Researcher: The target is the protein component of ribonuclease P from Spirochaetota: MRKTREIDLIFEKGARFSCKGMRMHILLKEGQESRVAFIAVRAFSGAVARNRAKRLAREAWRHIRNSIKPGYDIVFVLYPGFETFAEYYSAMQYLLRKADLLL

The starting binder is a nanobody, numbered sequentially along its chain: QVQLQESGGGLVQAGGSLRLSCAVSGSTSSISNVGWYRQAPGKQREFVASITRSGNTLYRDSVKGRFTISRDNAKNTVYLQMNSLKPEDTAVYYCNADDDSGWESGDFYDYWGQGTQVTVSS

Modelled complex:
């Protein structure tokens, strides 16, 4: 269960990795399962667009999560510009690989 | 608009040390994360270490305790001190910088240096 303070700590202290359309913040939490949160920026055209982006990103995470090193808190920040699951999946995979989180 | 220049590579015997430098120039105020990556022939480019603007570091497990990343913000330079080098550390080492100047629009860019060769002989 993520609280606002936990997410603020990740933004403040965590490592940041970026690509077009997506930013990832990670913070090592030693001895815990990796956890994830999704934030859609205000630049989306409305709540429907933001919720769709979060849904697609959550679906991409579901396909990747069993291949991730344990013990990290992760926040994905989502930006407009992606249309498809494949785009979310490719961006997420790129960021996780760049941060050396893929097993 | 951002340029990265690596230096400090070379040939060294196993157990030796090298210090790599990445000089970051241009529009540097938006650079958030600077890291080192490496690529051996026939292999995928892999993460080595990174450092945030605030100084928090992250290391690949296989280099923890041997490599140290640091930055000198006054010189806009990031260093990788590589100690206890092993032949498996042989690779071209690349500097990478994340530019978040377009964060509101999602137009993030990253920049890569040209690479510097590190060769560790047995």
């Amino acid at each position: 269960m993520r609280k606002t303070r936990e997410i603020d700590l990740i933004f403040e202290k965590g490592a940041r990795f970026s690509c077009k359309g997506m930013r990832m913040h990670i913070l090592l939490k030693e001895g815990q399962e990796s956890r994830v949160a999704f934030i859609a920026v205000r630049a989306f055209s409305g709540a429907v667009a933001r919720n769709r982006a979060k849904r697609l990103a959550r679906e991409a995470w579901r396909h990747i999560r069993n291949s991730i090193k344990p013990g990290y808190d992760i926040v994905f920040v989502l930006y407009p510009g992606f249309e498809t699951f494949a785009e979310y999946y490719s961006a997420m995979q790129y960021l996780l690989r760049k941060a050396d989180l893929l097993l | 608009q951002v340029q990265l220049q690596e230096s400090g590579g070379g040939l060294v015997q196993a157990g030796g040390s090298l210090r790599l430098s990445c000089a970051v120039s241009g529009s540097t105020s938006s650079i958030s994360n600077v890291g080192w990556y490496r690529q051996a022939p026939g292999k995928q480019r892999e993460f080595v270490a990174s450092i945030t603007r605030s100084g928090n570091t992250l290391y690949r497990d296989s280099v923890k305790g041997r490599f140290t990343i640091s930055r000198d913000n006054a010189k806009n330079t990031v260093y990788l001190q590589m100690n206890s080098l092993k032949p498996e550390d042989t690779a071209v080492y690349y500097c990478n910088a994340d530019d978040d100047s377009g964060w509101e629009s999602g137009d993030f860019y990253d920049y890569w240096g040209q690479g510097t060769q590190v060769t560790v002989s047995s």

Modeller: Nothing here was measured, and the structures and effects on binding are all computed predictions.

Researcher: The first round swaps N96Q in the binder's CDR3. How does it fare?

Modeller: It ranks far higher and becomes the parent, the design that later swaps build on. N96 hydrogen-bonds to target K98, whereas the longer glutamine only grazes it. Elsewhere, binder F47 and S50 settle against target F17, and binder T52 against target R16. Binder D61 loses its salt bridge to target K69, and binder F108 leaves target R23. The gain may come from a better seating along the target's R16–F17 strand.

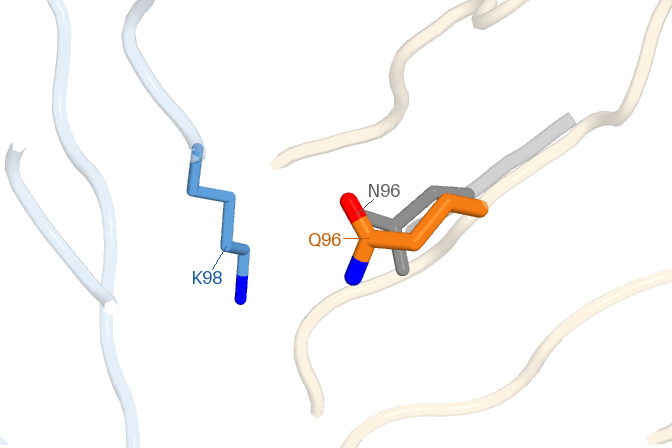
N96Q beside target K98, with the old side chain gray, the new one orange and target residues blue. These views use one predicted model apiece and draw its polar contacts as dashes; the discussion ignores those that don't recur across predictions.

Researcher: What about W103Y and E104R together, also in CDR3?

Modeller: The pair is computed to be favorable, and both go into the parent. W103 only brushes target Y79, while Y103 hydrogen-bonds to it through the backbone. Position 104 skims target A43 and Y79 with either charge. Binder D61 and F108 regain target K69 and R23, respectively. Neither swap can take the credit alone.

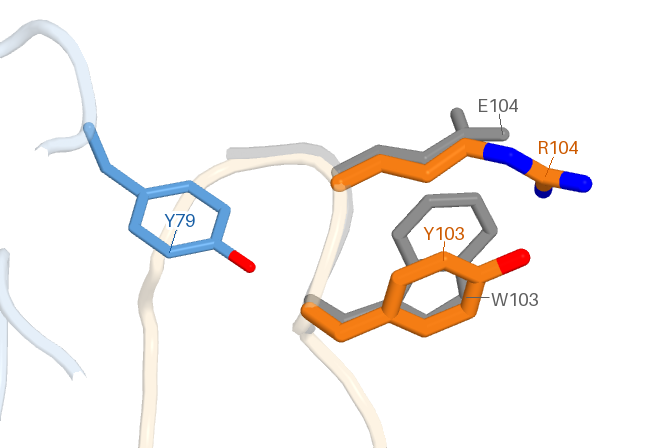
W103Y and E104R with target Y79.

Researcher: And F108G, further along that loop?

Modeller: That is predicted to be very harmful, so the parent stays. The phenylalanine lies against target S18, C19, R23 and Y79. Glycine offers no side chain to cover that patch, and the binder no longer has a reliable modelled placement. The ring probably anchors CDR3.

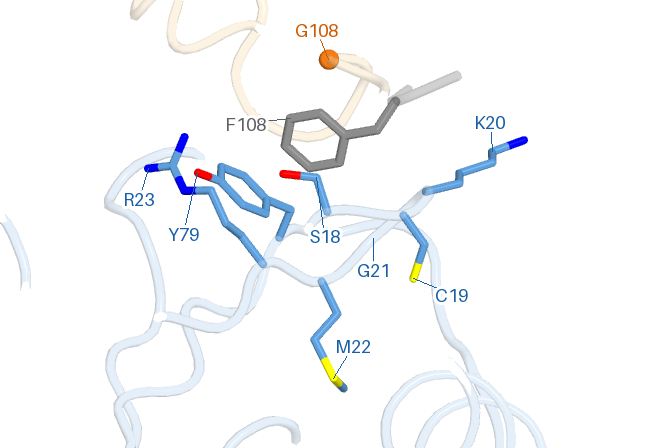
F108G with target S18 through R23, and Y79.

Researcher: Suppose CDR3 takes D98V and S105W.

Modeller: The design ranks far lower, and both swaps are dropped. Binder D98 hydrogen-bonds to the backbone of target S18 and forms a salt bridge with target K98. Valine can do neither. Binder S105 sits at the fringe of target Y79 and P80, where tryptophan might crowd. The variant's position on the target is uncertain, and either swap could be responsible.

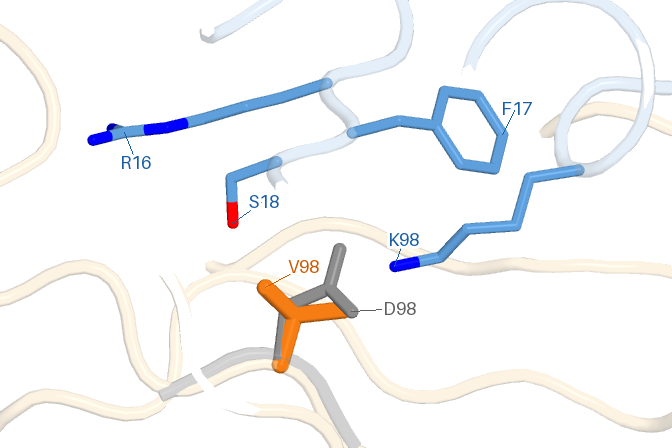
D98V, with the variant laid onto the parent's pose, beside target R16, F17, S18 and K98.

Researcher: How does G102S, in the middle of CDR3, compare with the parent?

Modeller: It is computed to be strongly unfavorable. Neither residue keeps a contact with the target, yet binder S32 comes off target R16 and binder L58 off target A99. Local contacts don't explain this. Glycine may allow a backbone shape that serine resists.

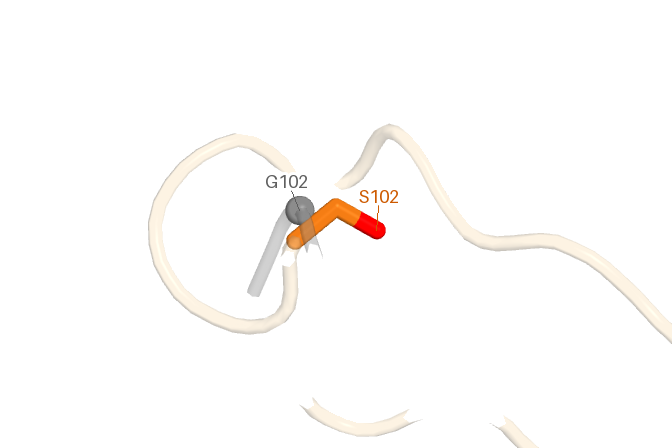
G102S, with no target residue near enough to draw.

Researcher: What does D107L do in the same loop?

Modeller: It ranks well below the parent. The aspartate forms a salt bridge with target K20, while leucine finds no lasting partner. Binder D100 gains a bridge to target R23, but binder Y37, N56 and L58 lose their packing against target K98, G14 and A99, respectively. The charge pair probably helps hold the loop in place.

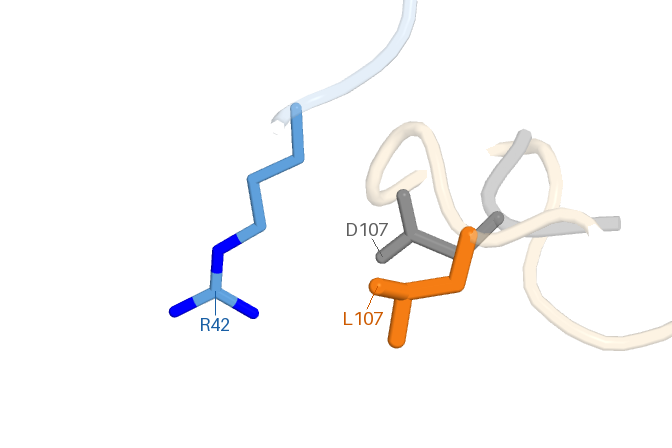
D107L, with the old binder laid onto the new pose, beside target R42.

Researcher: This round combines S105D with F108G, both in CDR3.

Modeller: The prediction is very harmful. S105 makes only glancing contact with target Y79 and P80, while F108 covers the patch around target S18 and C19. With both replaced, no convincing complex emerges. F108G does this alone, so all we learn about the aspartate is that it doesn't rescue the missing ring.

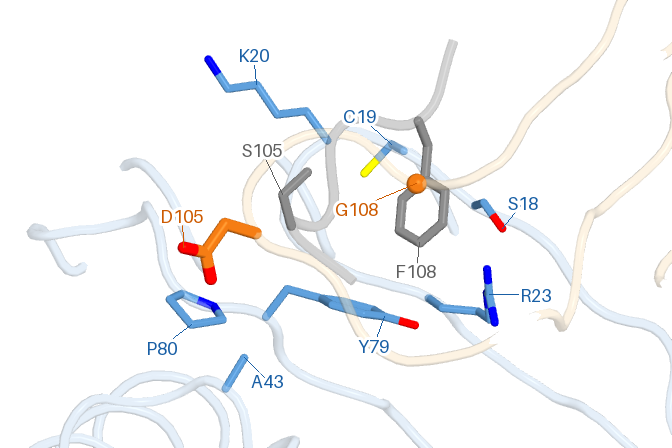
S105D and F108G with target S18, C19, K20, R23, A43, Y79 and P80.

Researcher: Moving to CDR2, what happens with S50R?

Modeller: It ranks much lower. Serine rests against target F17. Arginine keeps that contact and adds a hydrogen bond to the backbone of target R16, but binder S32, F47 and T52 lose their hold on target R16, F17 and A15, respectively. A long cationic side chain seems to displace its neighbors, at a cost the new bond doesn't repay.

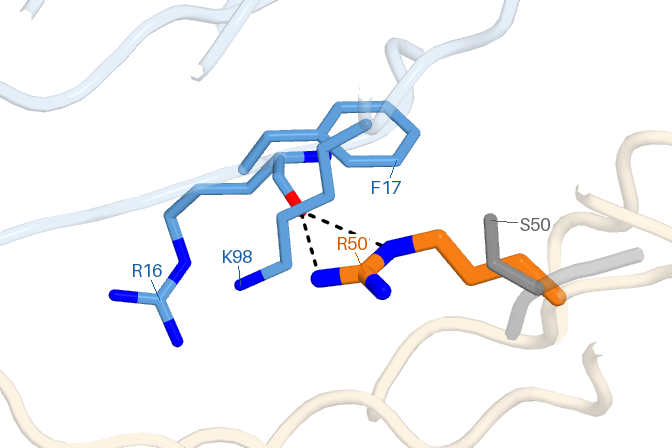
S50R with target R16, F17 and K98.

Researcher: And V34D in CDR1?

Modeller: It is predicted to be harmless but brings no gain, so the parent keeps valine. Neither side chain engages the target. Binder L58 slips off target A99, which suggests that this contact alone matters little.

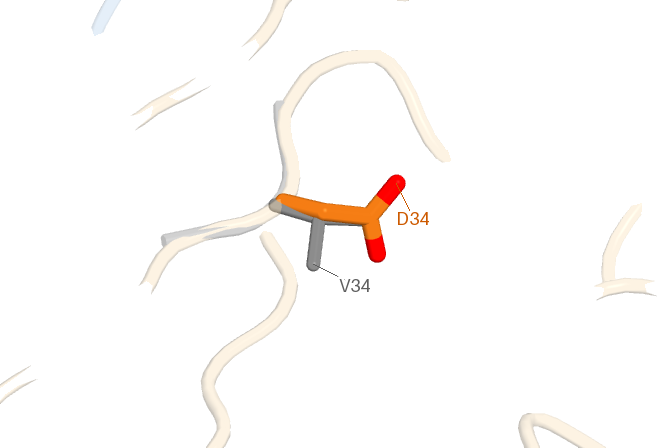
V34D, with no target residue within drawing range.

Researcher: What comes of D100S in the binder's CDR3?

Modeller: It is computed to be unfavorable. The aspartate forms a salt bridge with target R16 and a hydrogen bond with target S18, while serine merely brushes R16. Binder S32 also leaves target R16, and binder L58 leaves target A99. A short, neutral hydroxyl is apparently a poor substitute for a carboxylate beside that arginine.

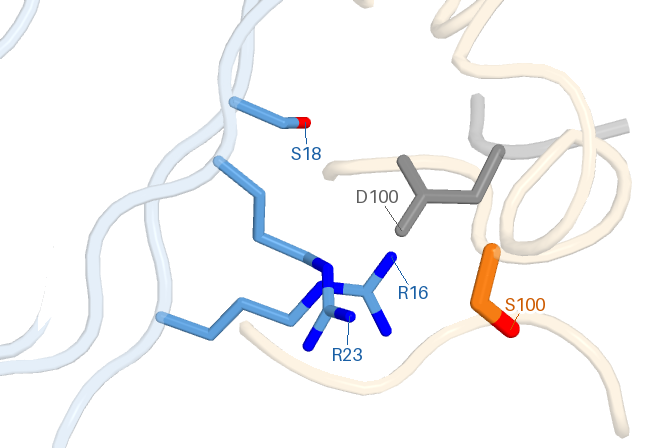
D100S with target R16, S18 and R23.

Researcher: Where does L58M, in CDR2, land?

Modeller: Far lower than the parent. Leucine nestles against target A15, F17, I26 and A99, and methionine keeps all but A99. Binder S50 also loses target F17, and binder D61 its bridge to target K69. These modest changes don't fully explain the drop. Branched leucine may fit this hydrophobic patch better than a long, flexible chain.

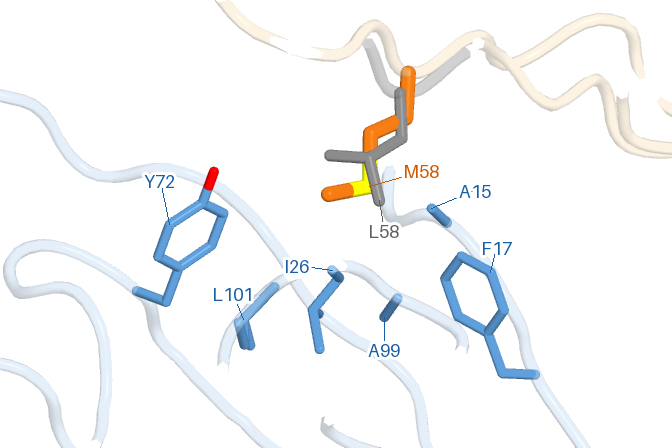
L58M with target A15, F17, I26, Y72, A99 and L101.

Researcher: How about S54G in that loop?

Modeller: It ranks about level, and the parent is unchanged. Serine is just within reach of target E12, and glycine has no persistent contact. This side chain seems to contribute little.

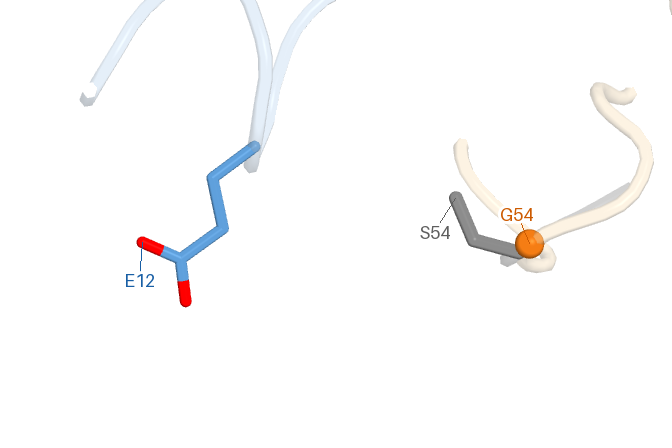
S54G with target E12.

Researcher: And T52S, also in CDR2?

Modeller: That swap is predicted to be severely harmful. Threonine sits against target A15 and R16, while serine, lacking only a methyl group, holds neither. Binder N33 loses its hydrogen bond to the backbone of target R16, and binder S50 and L58 come away from target F17 and A99, respectively. The methyl probably helps seat the surrounding residues on the strand.

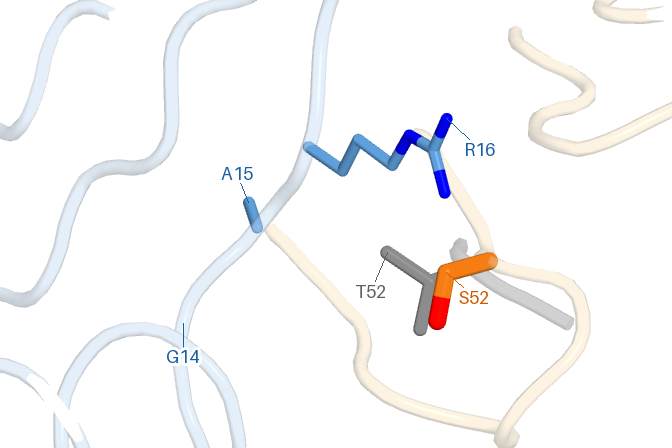
T52S with target G14, A15 and R16.

Researcher: Back at the binder's position 100, what does D100T give?

Modeller: It ranks far lower, a steeper fall than with serine. The aspartate's links to target R16 and S18 give way to a complex too uncertain to read. Both replacements remove the charge, the likely shared cause, and threonine's branching may also strain the loop.

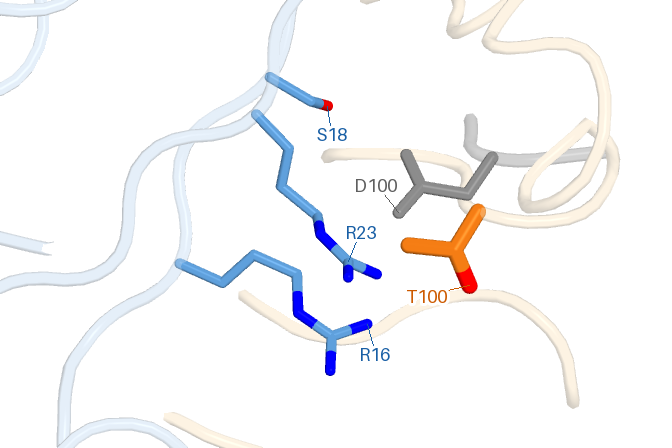
D100T with target R16, S18 and R23.

Researcher: The next round puts N33W in CDR1.

Modeller: It is computed to be highly unfavorable. Asparagine lies against target R16 and hydrogen-bonds to its backbone. With tryptophan, the binder finds no dependable orientation. The indole is probably too bulky for a spot where a small amide reaches the strand's backbone.

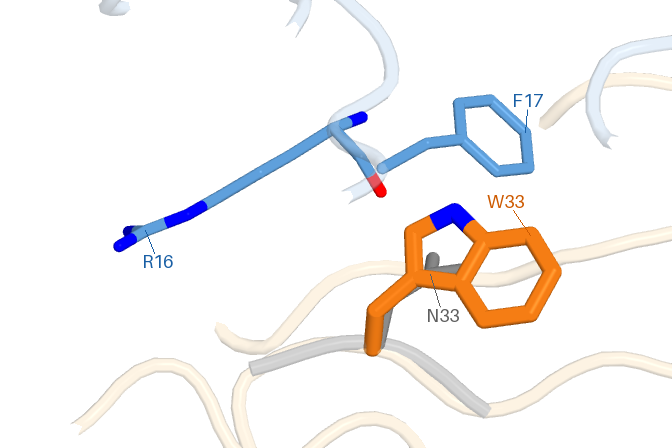
N33W, with the variant laid onto the parent's pose, beside target R16 and F17.

Researcher: What about F108W in CDR3?

Modeller: It falls far lower in the ranking. Phenylalanine's fit against target S18, C19, R23 and Y79 is replaced by an unresolved binding mode. Since glycine also fares badly, the site seems to need a ring of limited size.

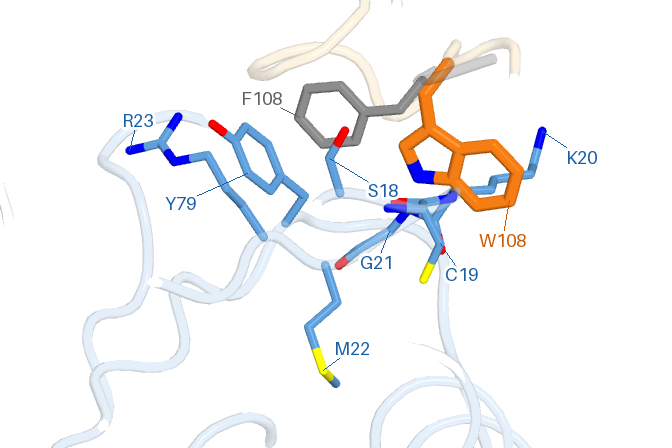
F108W, with the variant laid onto the parent's pose, beside target S18 through R23, and Y79.

Researcher: And Y103G in the same loop?

Modeller: It is predicted to be helpful and becomes the parent. The hydrogen bond to target Y79 survives, because it comes from the binder's backbone. Binder D61 and F108 let go of target K69 and R23, respectively, so added contacts don't explain the gain. The tyrosine ring looks dispensable, and glycine may let the loop bend more comfortably.

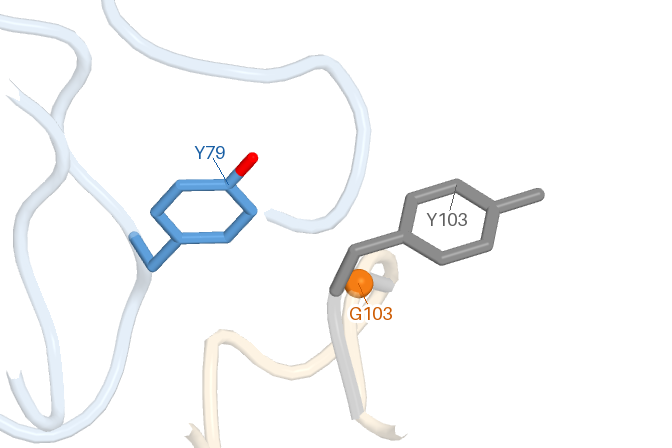
Y103G with target Y79.

Researcher: How does F108W fare on this parent?

Modeller: It is computed to be strongly unfavorable here too. Phenylalanine touches target S18, C19 and Y79, while tryptophan makes no stable contact. Binder G106 loses its backbone-to-backbone hydrogen bond with target G21, and binder D107 its salt bridge with target K20. The larger ring appears to dislodge this whole stretch of CDR3.

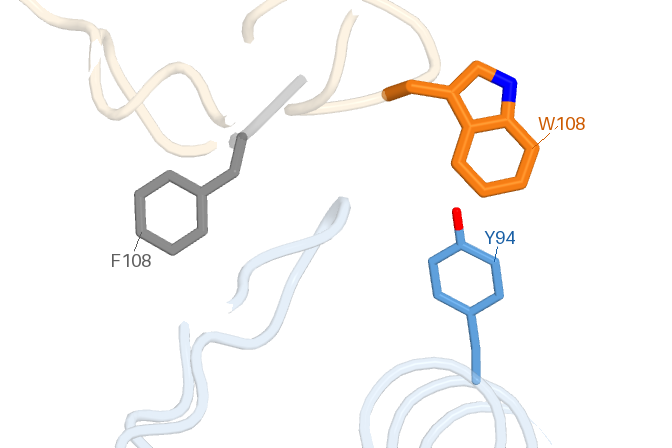
F108W, with the old binder laid onto the new pose, beside target Y94.

Researcher: Which design comes out best overall?

Modeller: The one carrying N96Q, W103G and E104R. It ranks far higher than the start, though its predicted interface is only moderately confident. Its sequence is: QVQLQESGGGLVQAGGSLRLSCAVSGSTSSISNVGWYRQAPGKQREFVASITRSGNTLYRDSVKGRFTISRDNAKNTVYLQMNSLKPEDTAVYYCQADDDSGGRSGDFYDYWGQGTQVTVSS

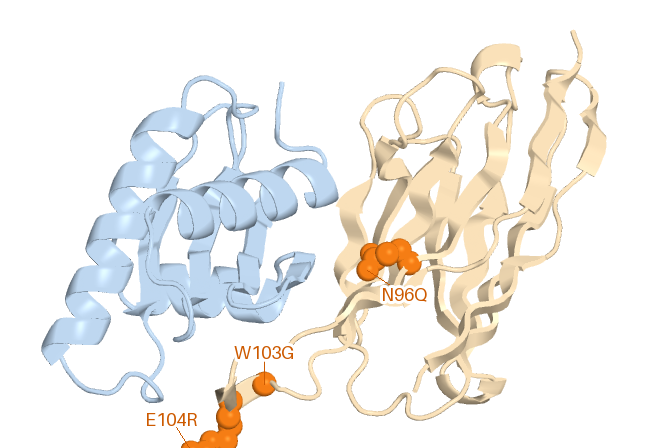
The final complex, with the target pale blue, the binder pale orange and side chains that differ from the start as orange spheres.

Researcher: What does this target want from a binder?

Modeller: The predictions favor a close fit along the target's A15–C19 strand. On the binder, that means a small amide at 33, a compact residue at 50, threonine's methyl at 52 and branched leucine at 58. CDR3 does best with phenylalanine at 108 and aspartates at 100 and 107, facing target R16 and K20. Glutamine at 96 and glycines at 102 and 103 are also favored, probably for how they shape the loop.

Binder D98 and D110 pair with target K98 on a helix, binder R60 pairs with target D100, and binder Y37 and N56 hydrogen-bond to the target's backbone, though no swap isolates their value. Binder positions 34 and 54 tolerate the swaps tried. The predictions argue against added bulk at 33, 50 or 108, trimming 52 or 108, and neutralizing the aspartates at 100 and 107.